# Designing a minibinder against the glutamate mutase sigma subunit

The target is the sigma subunit of bacterial glutamate mutase.

Target sequence: MSSKGTLVLGVIGADIHNIGITILASALRASGFNVVSLGILVSQEEFVKAAIETAADAILVSSLCGHGELDCPGLREKCTEAGIGNILLYVGGNVVVGKQDWEPVAGKFAAMGYDRAYPPGATPQRVIEDLTADLSARVEARA

Starting binder sequence: SPIEEEFIKFASTLSFSDFFEFDSLVRAGDLDGVKRLLERLGLDYSSKKVEEFFDYYKENFVN

Here is the predicted structure of the unmutated complex.
Amino acid sequence: MSSKGTLVLGVIGADIHNIGITILASALRASGFNVVSLGILVSQEEFVKAAIETAADAILVSSLCGHGELDCPGLREKCTEAGIGNILLYVGGNVVVGKQDWEPVAGKFAAMGYDRAYPPGATPQRVIEDLTADLSARVEARA
Amino acid sequence: SPIEEEFIKFASTLSFSDFFEFDSLVRAGDLDGVKRLLERLGLDYSSKKVEEFFDYYKENFVN
Repeated sequence: MSSKGTLVLGVIGADIHNIGITILASALRASGFNVVSLGILVSQEEFVKAAIETAADAILVSSLCGHGELDCPGLREKCTEAGIGNILLYVGGNVVVGKQDWEPVAGKFAAMGYDRAYPPGATPQRVIEDLTADLSARVEARA
Repeated sequence: SPIEEEFIKFASTLSFSDFFEFDSLVRAGDLDGVKRLLERLGLDYSSKKVEEFFDYYKENFVN
């Protein structure tokens, strides 16, 4: 059975909260993806290296302790420098501290180069649906 | 396994924030709290199934 795609998943920066990525990885695998989970305390360089080594179709970044605006900038640029500048980048978890309207927060991550950002109220099912759609769109664009 | 497949399907439908609440309740040993959470979310699982999810998660993800 062929894979729906290869995904690199991890918790960025100094964050040690692995609960969300464990369930997300399991759900993605159950949906037919090949998931390379890097665990916690993952640097941006480690995300890029793993994506190259596995020929990943997407990088999924989790930030659960509210440090997302500090840890997440620069990853798109590192991907570009490494020759994978068009890779899908998703970010989710508790990416900001406190209560904030999601639209401005989503805009910040879009400006950083993330293709999608997810609030705490999102579900793994939504991530799976979006990822499937985004990957399909890239296949269709090549045709 | 059947319980693993059922659990992943169940967990995949919870928001990330609701899943954090589930995790906290399991770590506290609060099965009744998990039952109340699932009722609030409108999820129609038998008490036996809720306990199976609780025990599966505790054994495989909580340490």

All structures and effects on binding described here come from computed predictions, and none has been measured.

## 1. F10M

Binder Phe10, in helix 1, makes no consistent contact with the target. With F10M, predicted affinity increases relative to the starting design. Met10 makes no consistent contact either, so the interface does not explain the gain. This mutant becomes the parent, the design on which further substitutions are made.

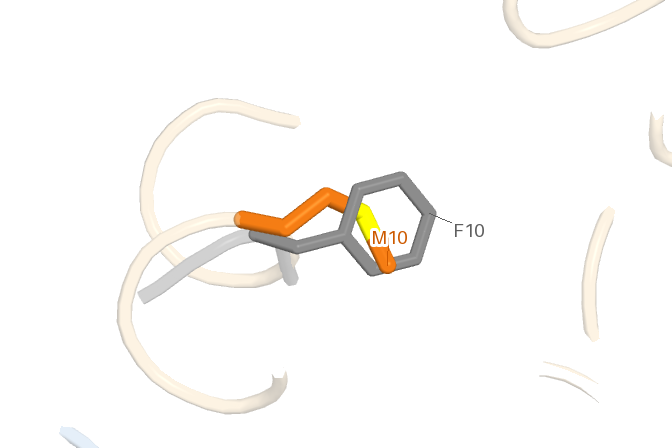
F10M, with the old side chain in gray and the new one in orange; target residues, blue in close-ups, are too distant to appear here. These views use one predicted model apiece and draw its polar contacts as dashes; only those that persist from model to model count as bonds in the text.

## 2. I8L

Binder Ile8, in helix 1, rests against Ser26 and Ala27 on a target helix. For the I8L mutant, predicted binding deteriorates. Leu8 keeps Ser26 but loses Ala27, suggesting that isoleucine's branching fits better in this parent. The substitution is dropped.

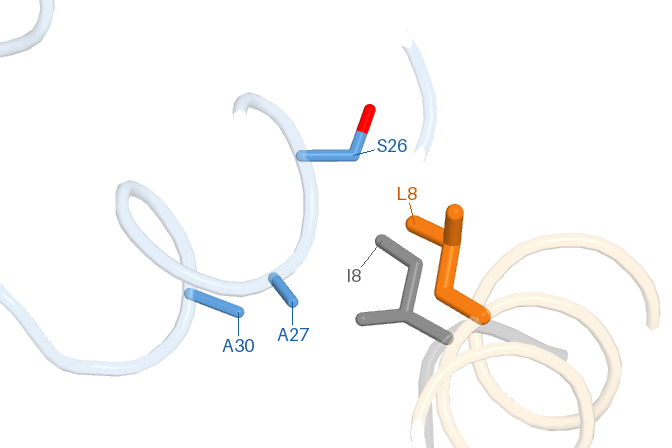
I8L beside target Ser26, Ala27 and Ala30.

## 3. F16E

Binder Phe16, in helix 2, nestles among target Leu24, Ala122, Thr123, Pro124 and Val127, while its backbone hydrogen-bonds to those of Pro120 and Ala122. F16E is predicted to be strongly unfavorable for binding. The binder can no longer be placed reliably, probably because a charged carboxylate is a poor replacement for a ring in this largely nonpolar pocket. The parent stays.

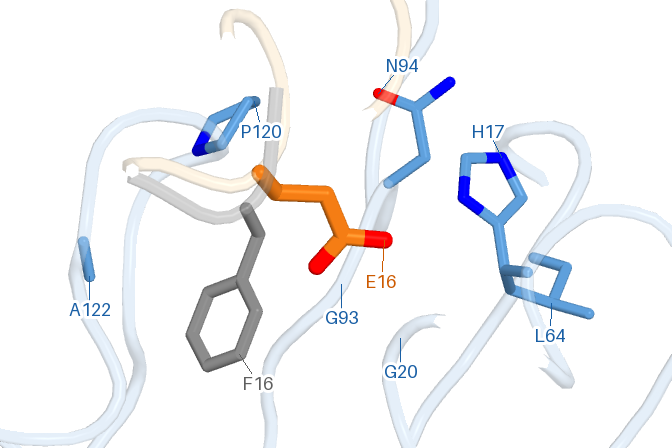
F16E with nearby target residues, including Gly20, Pro120 and Ala122.

## 4. F7W/I8F/F61S

In the parent, Phe7 grazes target Ile23, Ile8 meets target Ser26 and Ala27, and Phe61, in helix 4, lies against target Thr22. Adding F7W/I8F/F61S is expected to make binding much weaker. No dependable bound structure emerges. Larger rings may crowd helix 1 while serine removes packing from helix 4, but these effects cannot be separated. None of the substitutions is kept.

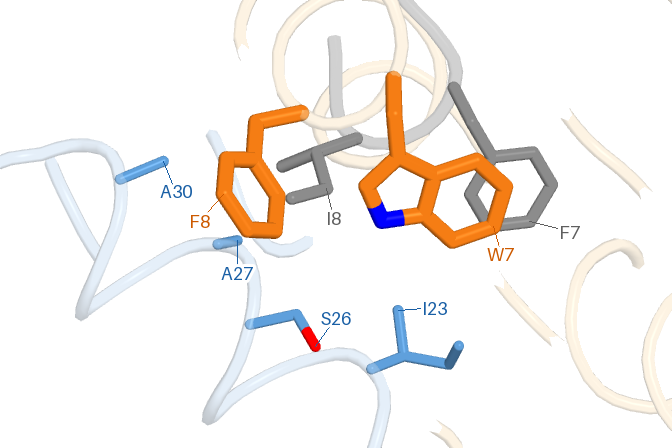
I8F and F7W near target Ile23, Ser26, Ala27 and Ala30.

## 5. S15I/D23A/F61S

Binder Ser15, in the loop after helix 1, touches target Gly121. Binder Asp23, in helix 2, touches target Ile19, and binder Phe61 meets target Thr22. If we introduce S15I/D23A/F61S, we see much looser predicted binding. The binder's placement becomes uncertain. Sharing F61S with the previous mutant makes the lost ring a suspect, though an unproven one. The parent is retained.

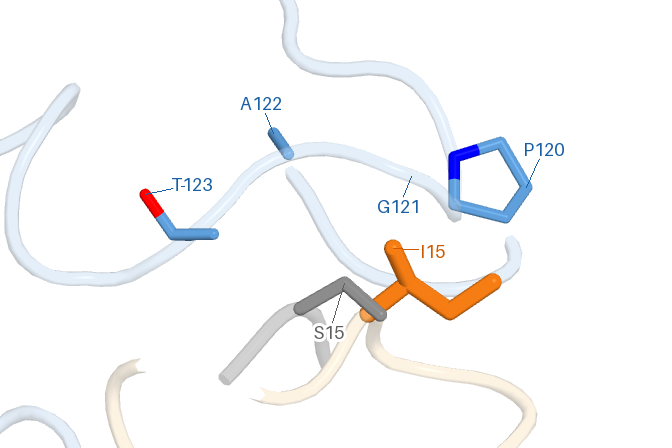
S15I beside target Pro120, Gly121, Ala122 and Thr123.

## 6. D23E

Here binder Asp23, which leans on target Ile19, changes alone. With D23E, predicted affinity decreases relative to the parent. The modelled complex is too uncertain to supply new contacts. Since the charge is unchanged, glutamate's extra length may be responsible. Asp23 stays.

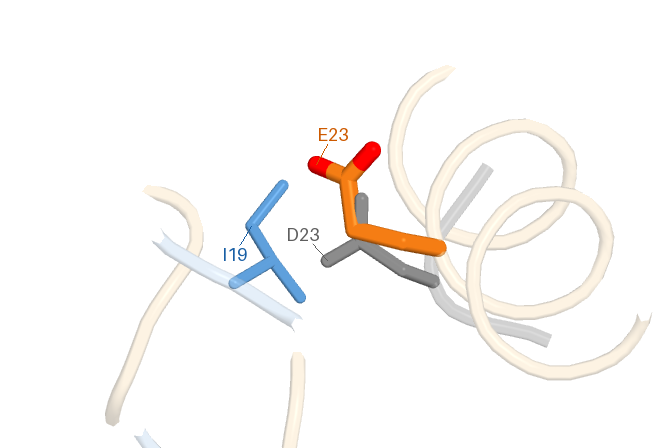
D23E next to target Ile19.

## 7. S17N/D23L/F61Y

Binder Ser17, in helix 2, sits against target Pro120 and hydrogen-bonds to its backbone through both main chain and side chain. Binder Asp23 and Phe61 touch target Ile19 and Thr22, respectively. For S17N/D23L/F61Y, predicted binding deteriorates sharply. No clear binding arrangement is found. Losing the serine hydroxyl need not be the cause, since either accompanying substitution could disturb packing on the target helix. The mutant is discarded.

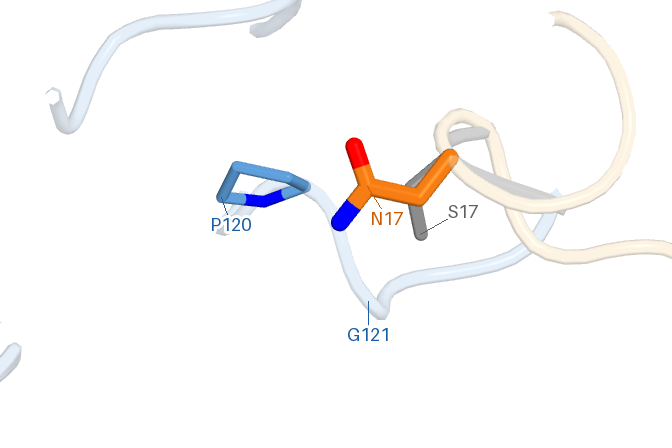
S17N beside target Pro120 and Gly121.

## 8. F16L

Binder Phe16 fills the space between target Leu24, Val127 and the stretch from Ala122 to Pro124. F16L is computed to be highly unfavorable for binding. Although leucine is hydrophobic, the binder has no well-defined position. The pocket therefore seems to need the size and flat shape of the ring as well as its nonpolar character. Phe16 stays.

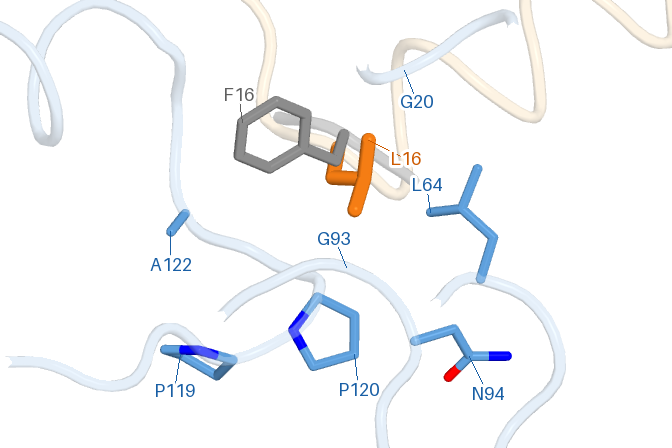
F16L with target residues including Gly20, Pro119, Pro120 and Ala122.

## 9. S12L/D23K

Binder Ser12, in helix 1, shares a backbone hydrogen bond with target Gln125, and binder Asp23 contacts target Ile19. Adding S12L/D23K is predicted to make binding far weaker. The resulting geometry is unreliable. Leucine might obstruct the close backbone approach, or the long, positive lysine might suit position 23 poorly. Neither is carried forward.

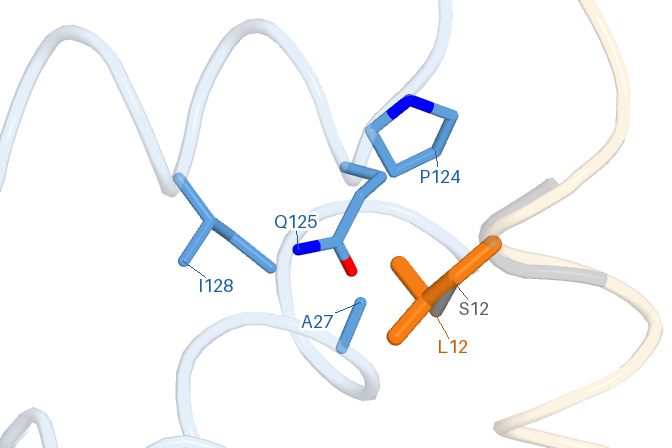
S12L, overlaid on the parent's pose, near target Ala27, Pro124, Gln125 and Ile128.

## 10. I8E/L14V/F16H

Binder Ile8 contacts target Ser26 and Ala27. Leu14, in the binder's loop, skims target Ala122, Thr123 and Pro124, which also line the pocket for binder Phe16. If we introduce I8E/L14V/F16H, modelled binding becomes much looser. No trustworthy complex results. Given the single substitutions at position 16, the smaller, more polar histidine is a plausible cause, though the others may contribute. The parent stands.

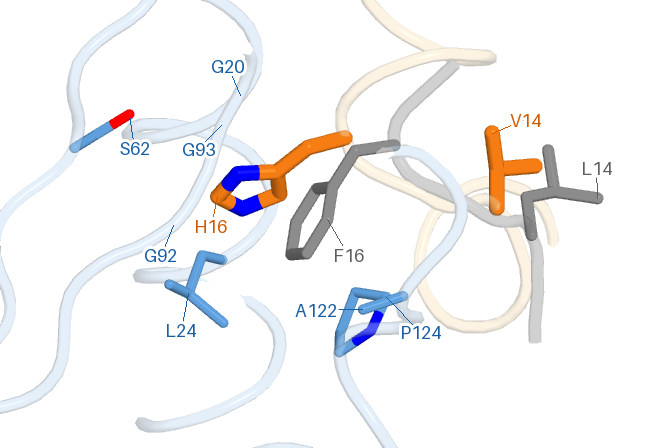
F16H and L14V with target residues including Gly20, Leu24, Ala122 and Pro124.

## 11. I8Y/S12L/F61Y

Binder Ile8 and Phe61 lie along the target helix bearing Thr22, Ser26 and Ala27, while binder Ser12 bonds to the backbone of target Gln125. With I8Y/S12L/F61Y, predicted affinity decreases relative to the parent. The new contacts cannot be read with confidence. Every replacement is bulkier, so crowding is one possible reason. The mutant is set aside.

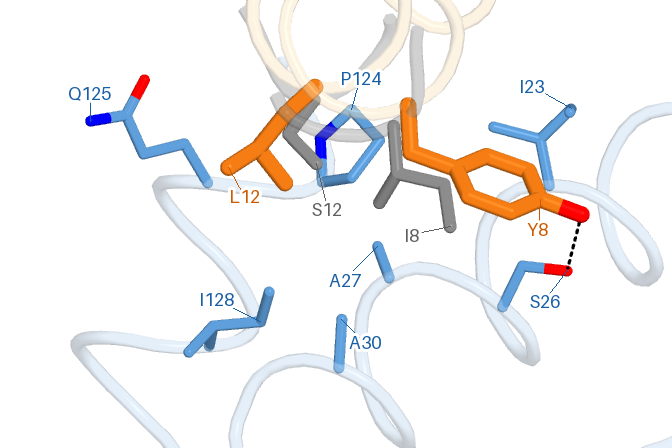
S12L and I8Y near target residues including Ser26, Ala27, Pro124 and Gln125.

## 12. L14Y/F16S

Binder Leu14 brushes the rim of the target pocket around Ala122 and Pro124, and binder Phe16 occupies it. For L14Y/F16S, computed binding deteriorates greatly. The binder's position is again unresolved. Serine probably leaves the pocket empty, and tyrosine at position 14 does not appear to compensate. The parent is unchanged.

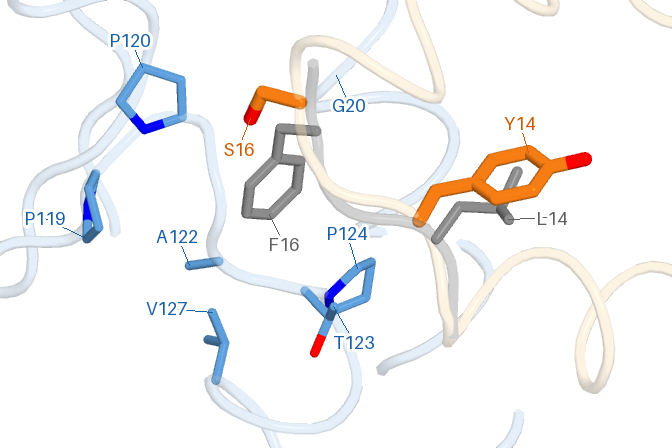
F16S and L14Y, overlaid on the parent's pose, with target residues including Pro120, Ala122, Pro124 and Val127.

## 13. L14I/S17R

Binder Leu14 lightly touches target Ala122, Thr123 and Pro124, while binder Ser17 contacts and hydrogen-bonds to target Pro120. L14I/S17R is predicted to be strongly favorable for binding.

Ile14 makes the same light contacts. Arg17 keeps the packing and backbone bond with Pro120, although the hydroxyl's bond is gone, and binder Phe16 now also reaches target Gly20. The substitutions flank Phe16 and may seat its ring better, but neither can be credited alone. This mutant, which also carries F10M, becomes the parent.

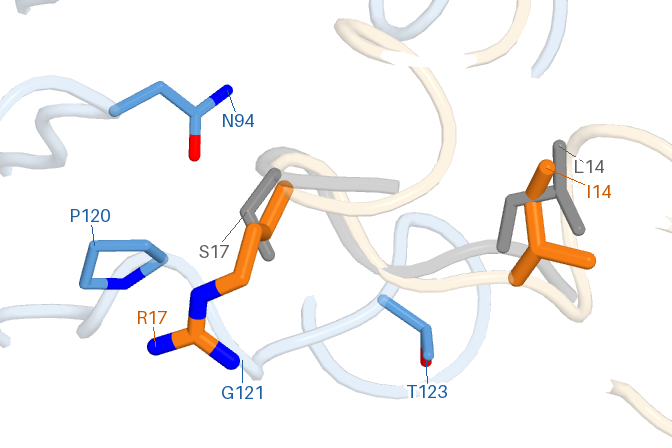
S17R and L14I near target Asn94, Pro120, Gly121 and Thr123.

## 14. I8L/F19I

Binder Ile8 touches target Ser26 and Ala27, and binder Phe19, in helix 2, covers target Ile19 and Ile23. Adding I8L/F19I is expected to leave binding about the same.

Leu8 again loses Ala27. The binder's new Ile19 keeps target Ile23 and trades target Ile19 for Pro124. Binder Phe7 now presses on target Ile23, and binder Tyr57 on target Ile19. Since I8L alone is unfavorable in the earlier parent, a gain from F19I may be offsetting it. The parent remains.

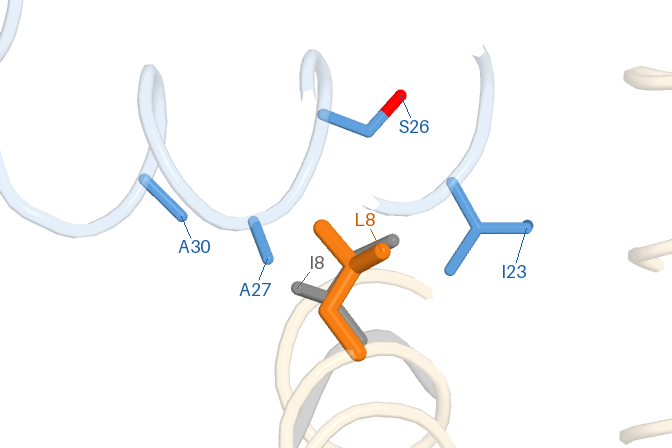
I8L beside target Ile23, Ser26, Ala27 and Ala30.

## 15. F19I/F20D/S47D

In binder helix 2, Phe19 contacts target Ile19 and Ile23, and Phe20 contacts target Ile19 and Gly20. Binder Ser47, in helix 4, has no lasting target contact. If we introduce F19I/F20D/S47D, we see tighter predicted binding.

Binder Ile19 meets target Ile19, Ile23 and Pro124. Asp20 only grazes the old ring's partners, and Asp47 stays out of the interface. Binder Phe7 settles onto target Ile23, while binder Tyr57 and Phe61 gain target Ile19. Removing bulk from helix 2 may let the neighboring helices move closer, although no substitution is isolated here. This mutant becomes the parent.

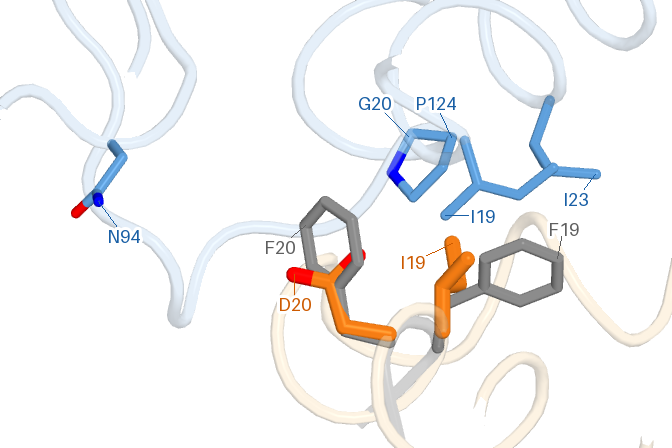
F19I and F20D with target Ile19, Gly20, Ile23, Asn94 and Pro124.

## 16. I19Y/D20E

Binder Ile19 bridges target Ile19, Ile23 and Pro124, while binder Asp20 skims target Ile19 and Gly20. With I19Y/D20E, predicted affinity decreases relative to the parent.

Tyr19 loses Pro124, and Glu20 only brushes target Leu64. Binder Ala11 gains target Ile23, but the contacts just acquired by binder Phe7, Tyr57 and Phe61 disappear. This reversal supports the idea that a ring at binder position 19 holds the other helices away. Neither substitution is kept.

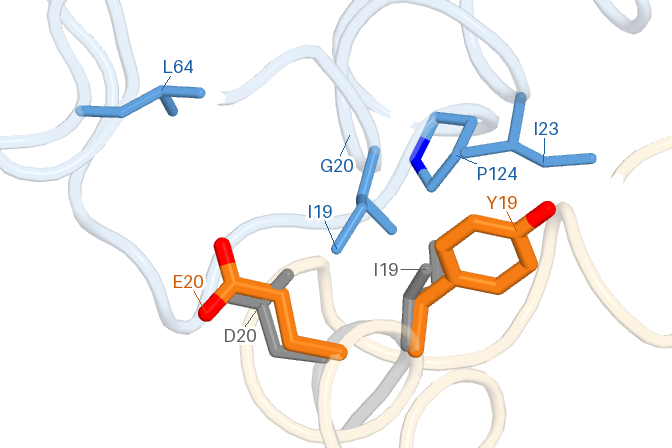
I19Y and D20E with target Ile19, Gly20, Ile23, Leu64 and Pro124.

## 17. D23V/F61I

Binder Asp23 touches target Ile19, and binder Phe61 now spans target Ile19, Thr22 and Ile23. For D23V/F61I, modelled binding deteriorates. Val23 preserves its contact, but Ile61 reaches only Thr22, and binder Phe16 loses target Gly20. Isoleucine probably cannot cover the surface that the ring does, though valine may share the blame. The parent is retained.

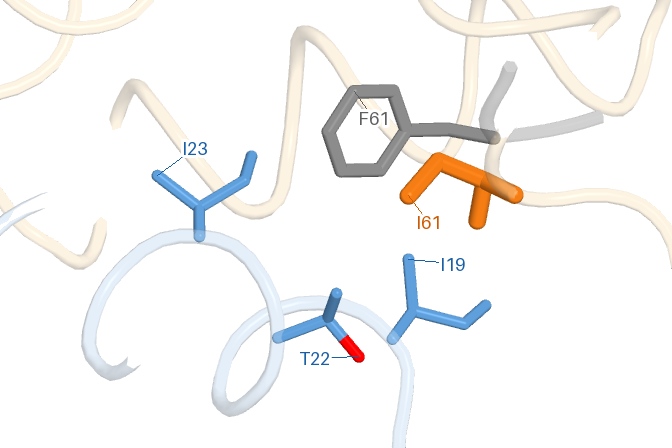
F61I beside target Ile19, Thr22 and Ile23.

## 18. S12W/R17F/Y57V

Binder Ser12 and Arg17 form backbone hydrogen bonds with target Gln125 and Pro120, respectively, and binder Tyr57, in helix 4, rests on target Ile19. S12W/R17F/Y57V is predicted to be very unfavorable for binding. No convincing placement remains. The large rings may disrupt the backbone bonds, and valine may be too short to replace tyrosine. The mutant is dropped.

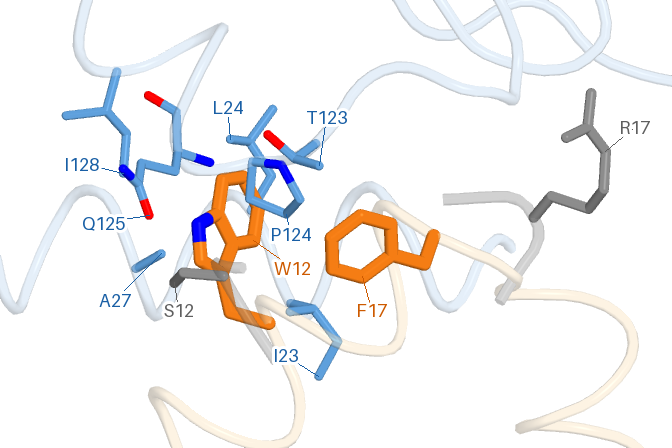
S12W and R17F, overlaid on the parent's pose, with target residues including Ala27, Thr123, Pro124 and Gln125.

## 19. D23N

Binder Asp23 lies against target Ile19. Adding D23N is expected to make little difference to binding. Asn23 keeps the contact with a similar shape, suggesting that negative charge is not essential here. The parent keeps Asp23.

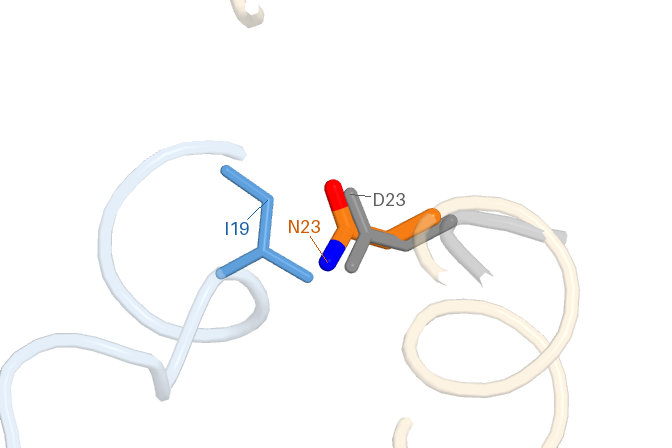
D23N next to target Ile19.

## The resulting design and the target's preferences

The best design is mutant 15, which carries F10M/L14I/S17R/F19I/F20D/S47D. Its interface is modelled with confidence, and its predicted binding is far better than that of the starting design.

Final binder sequence: SPIEEEFIKMASTISFRDIDEFDSLVRAGDLDGVKRLLERLGLDYSDKKVEEFFDYYKENFVN

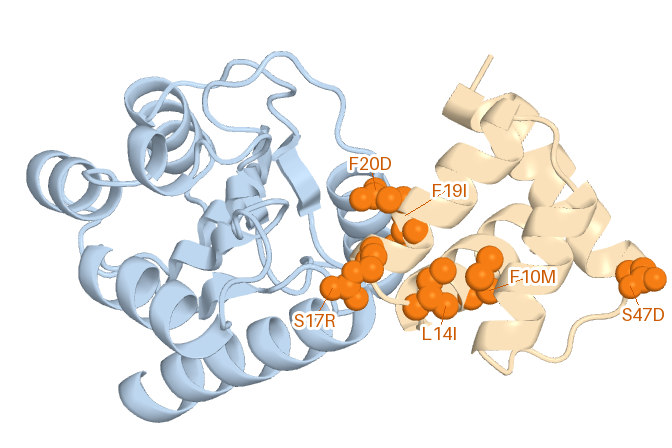
The whole final complex, with the target in pale blue, the binder in pale orange and side chains that differ from the start as orange spheres.

Above all, the predictions favor phenylalanine at binder position 16, lodged between target Gly20 and Leu24 on one side and Ala122 to Pro124 and Val127 on the other. Every mutant replacing it fares much worse. Around it, binder residues 12, 16 and 17 hydrogen-bond to the target backbone, and binder Ser15 meets target Gly121. The favored arrangement keeps serines at 12 and 15 and pairs Ile14 with Arg17.

Along the target helix, the predictions favor a compact isoleucine at binder position 19, with binder Phe7, Tyr57 and Phe61 closing around target Ile19, Thr22 and Ile23. Binder Ile8 suits target Ser26 and Ala27, and binder position 23 accepts aspartate or asparagine. Met10, Asp20 and Asp47 come with improved designs but make little or no target contact.

The predictions argue against replacing binder Phe16, even with leucine, and against glutamate at 23 or leucine alone at 8. Less certainly, because the evidence comes from combined substitutions, they also disfavor bulk at binder position 12, an aromatic ring at 19 and the loss of Phe61.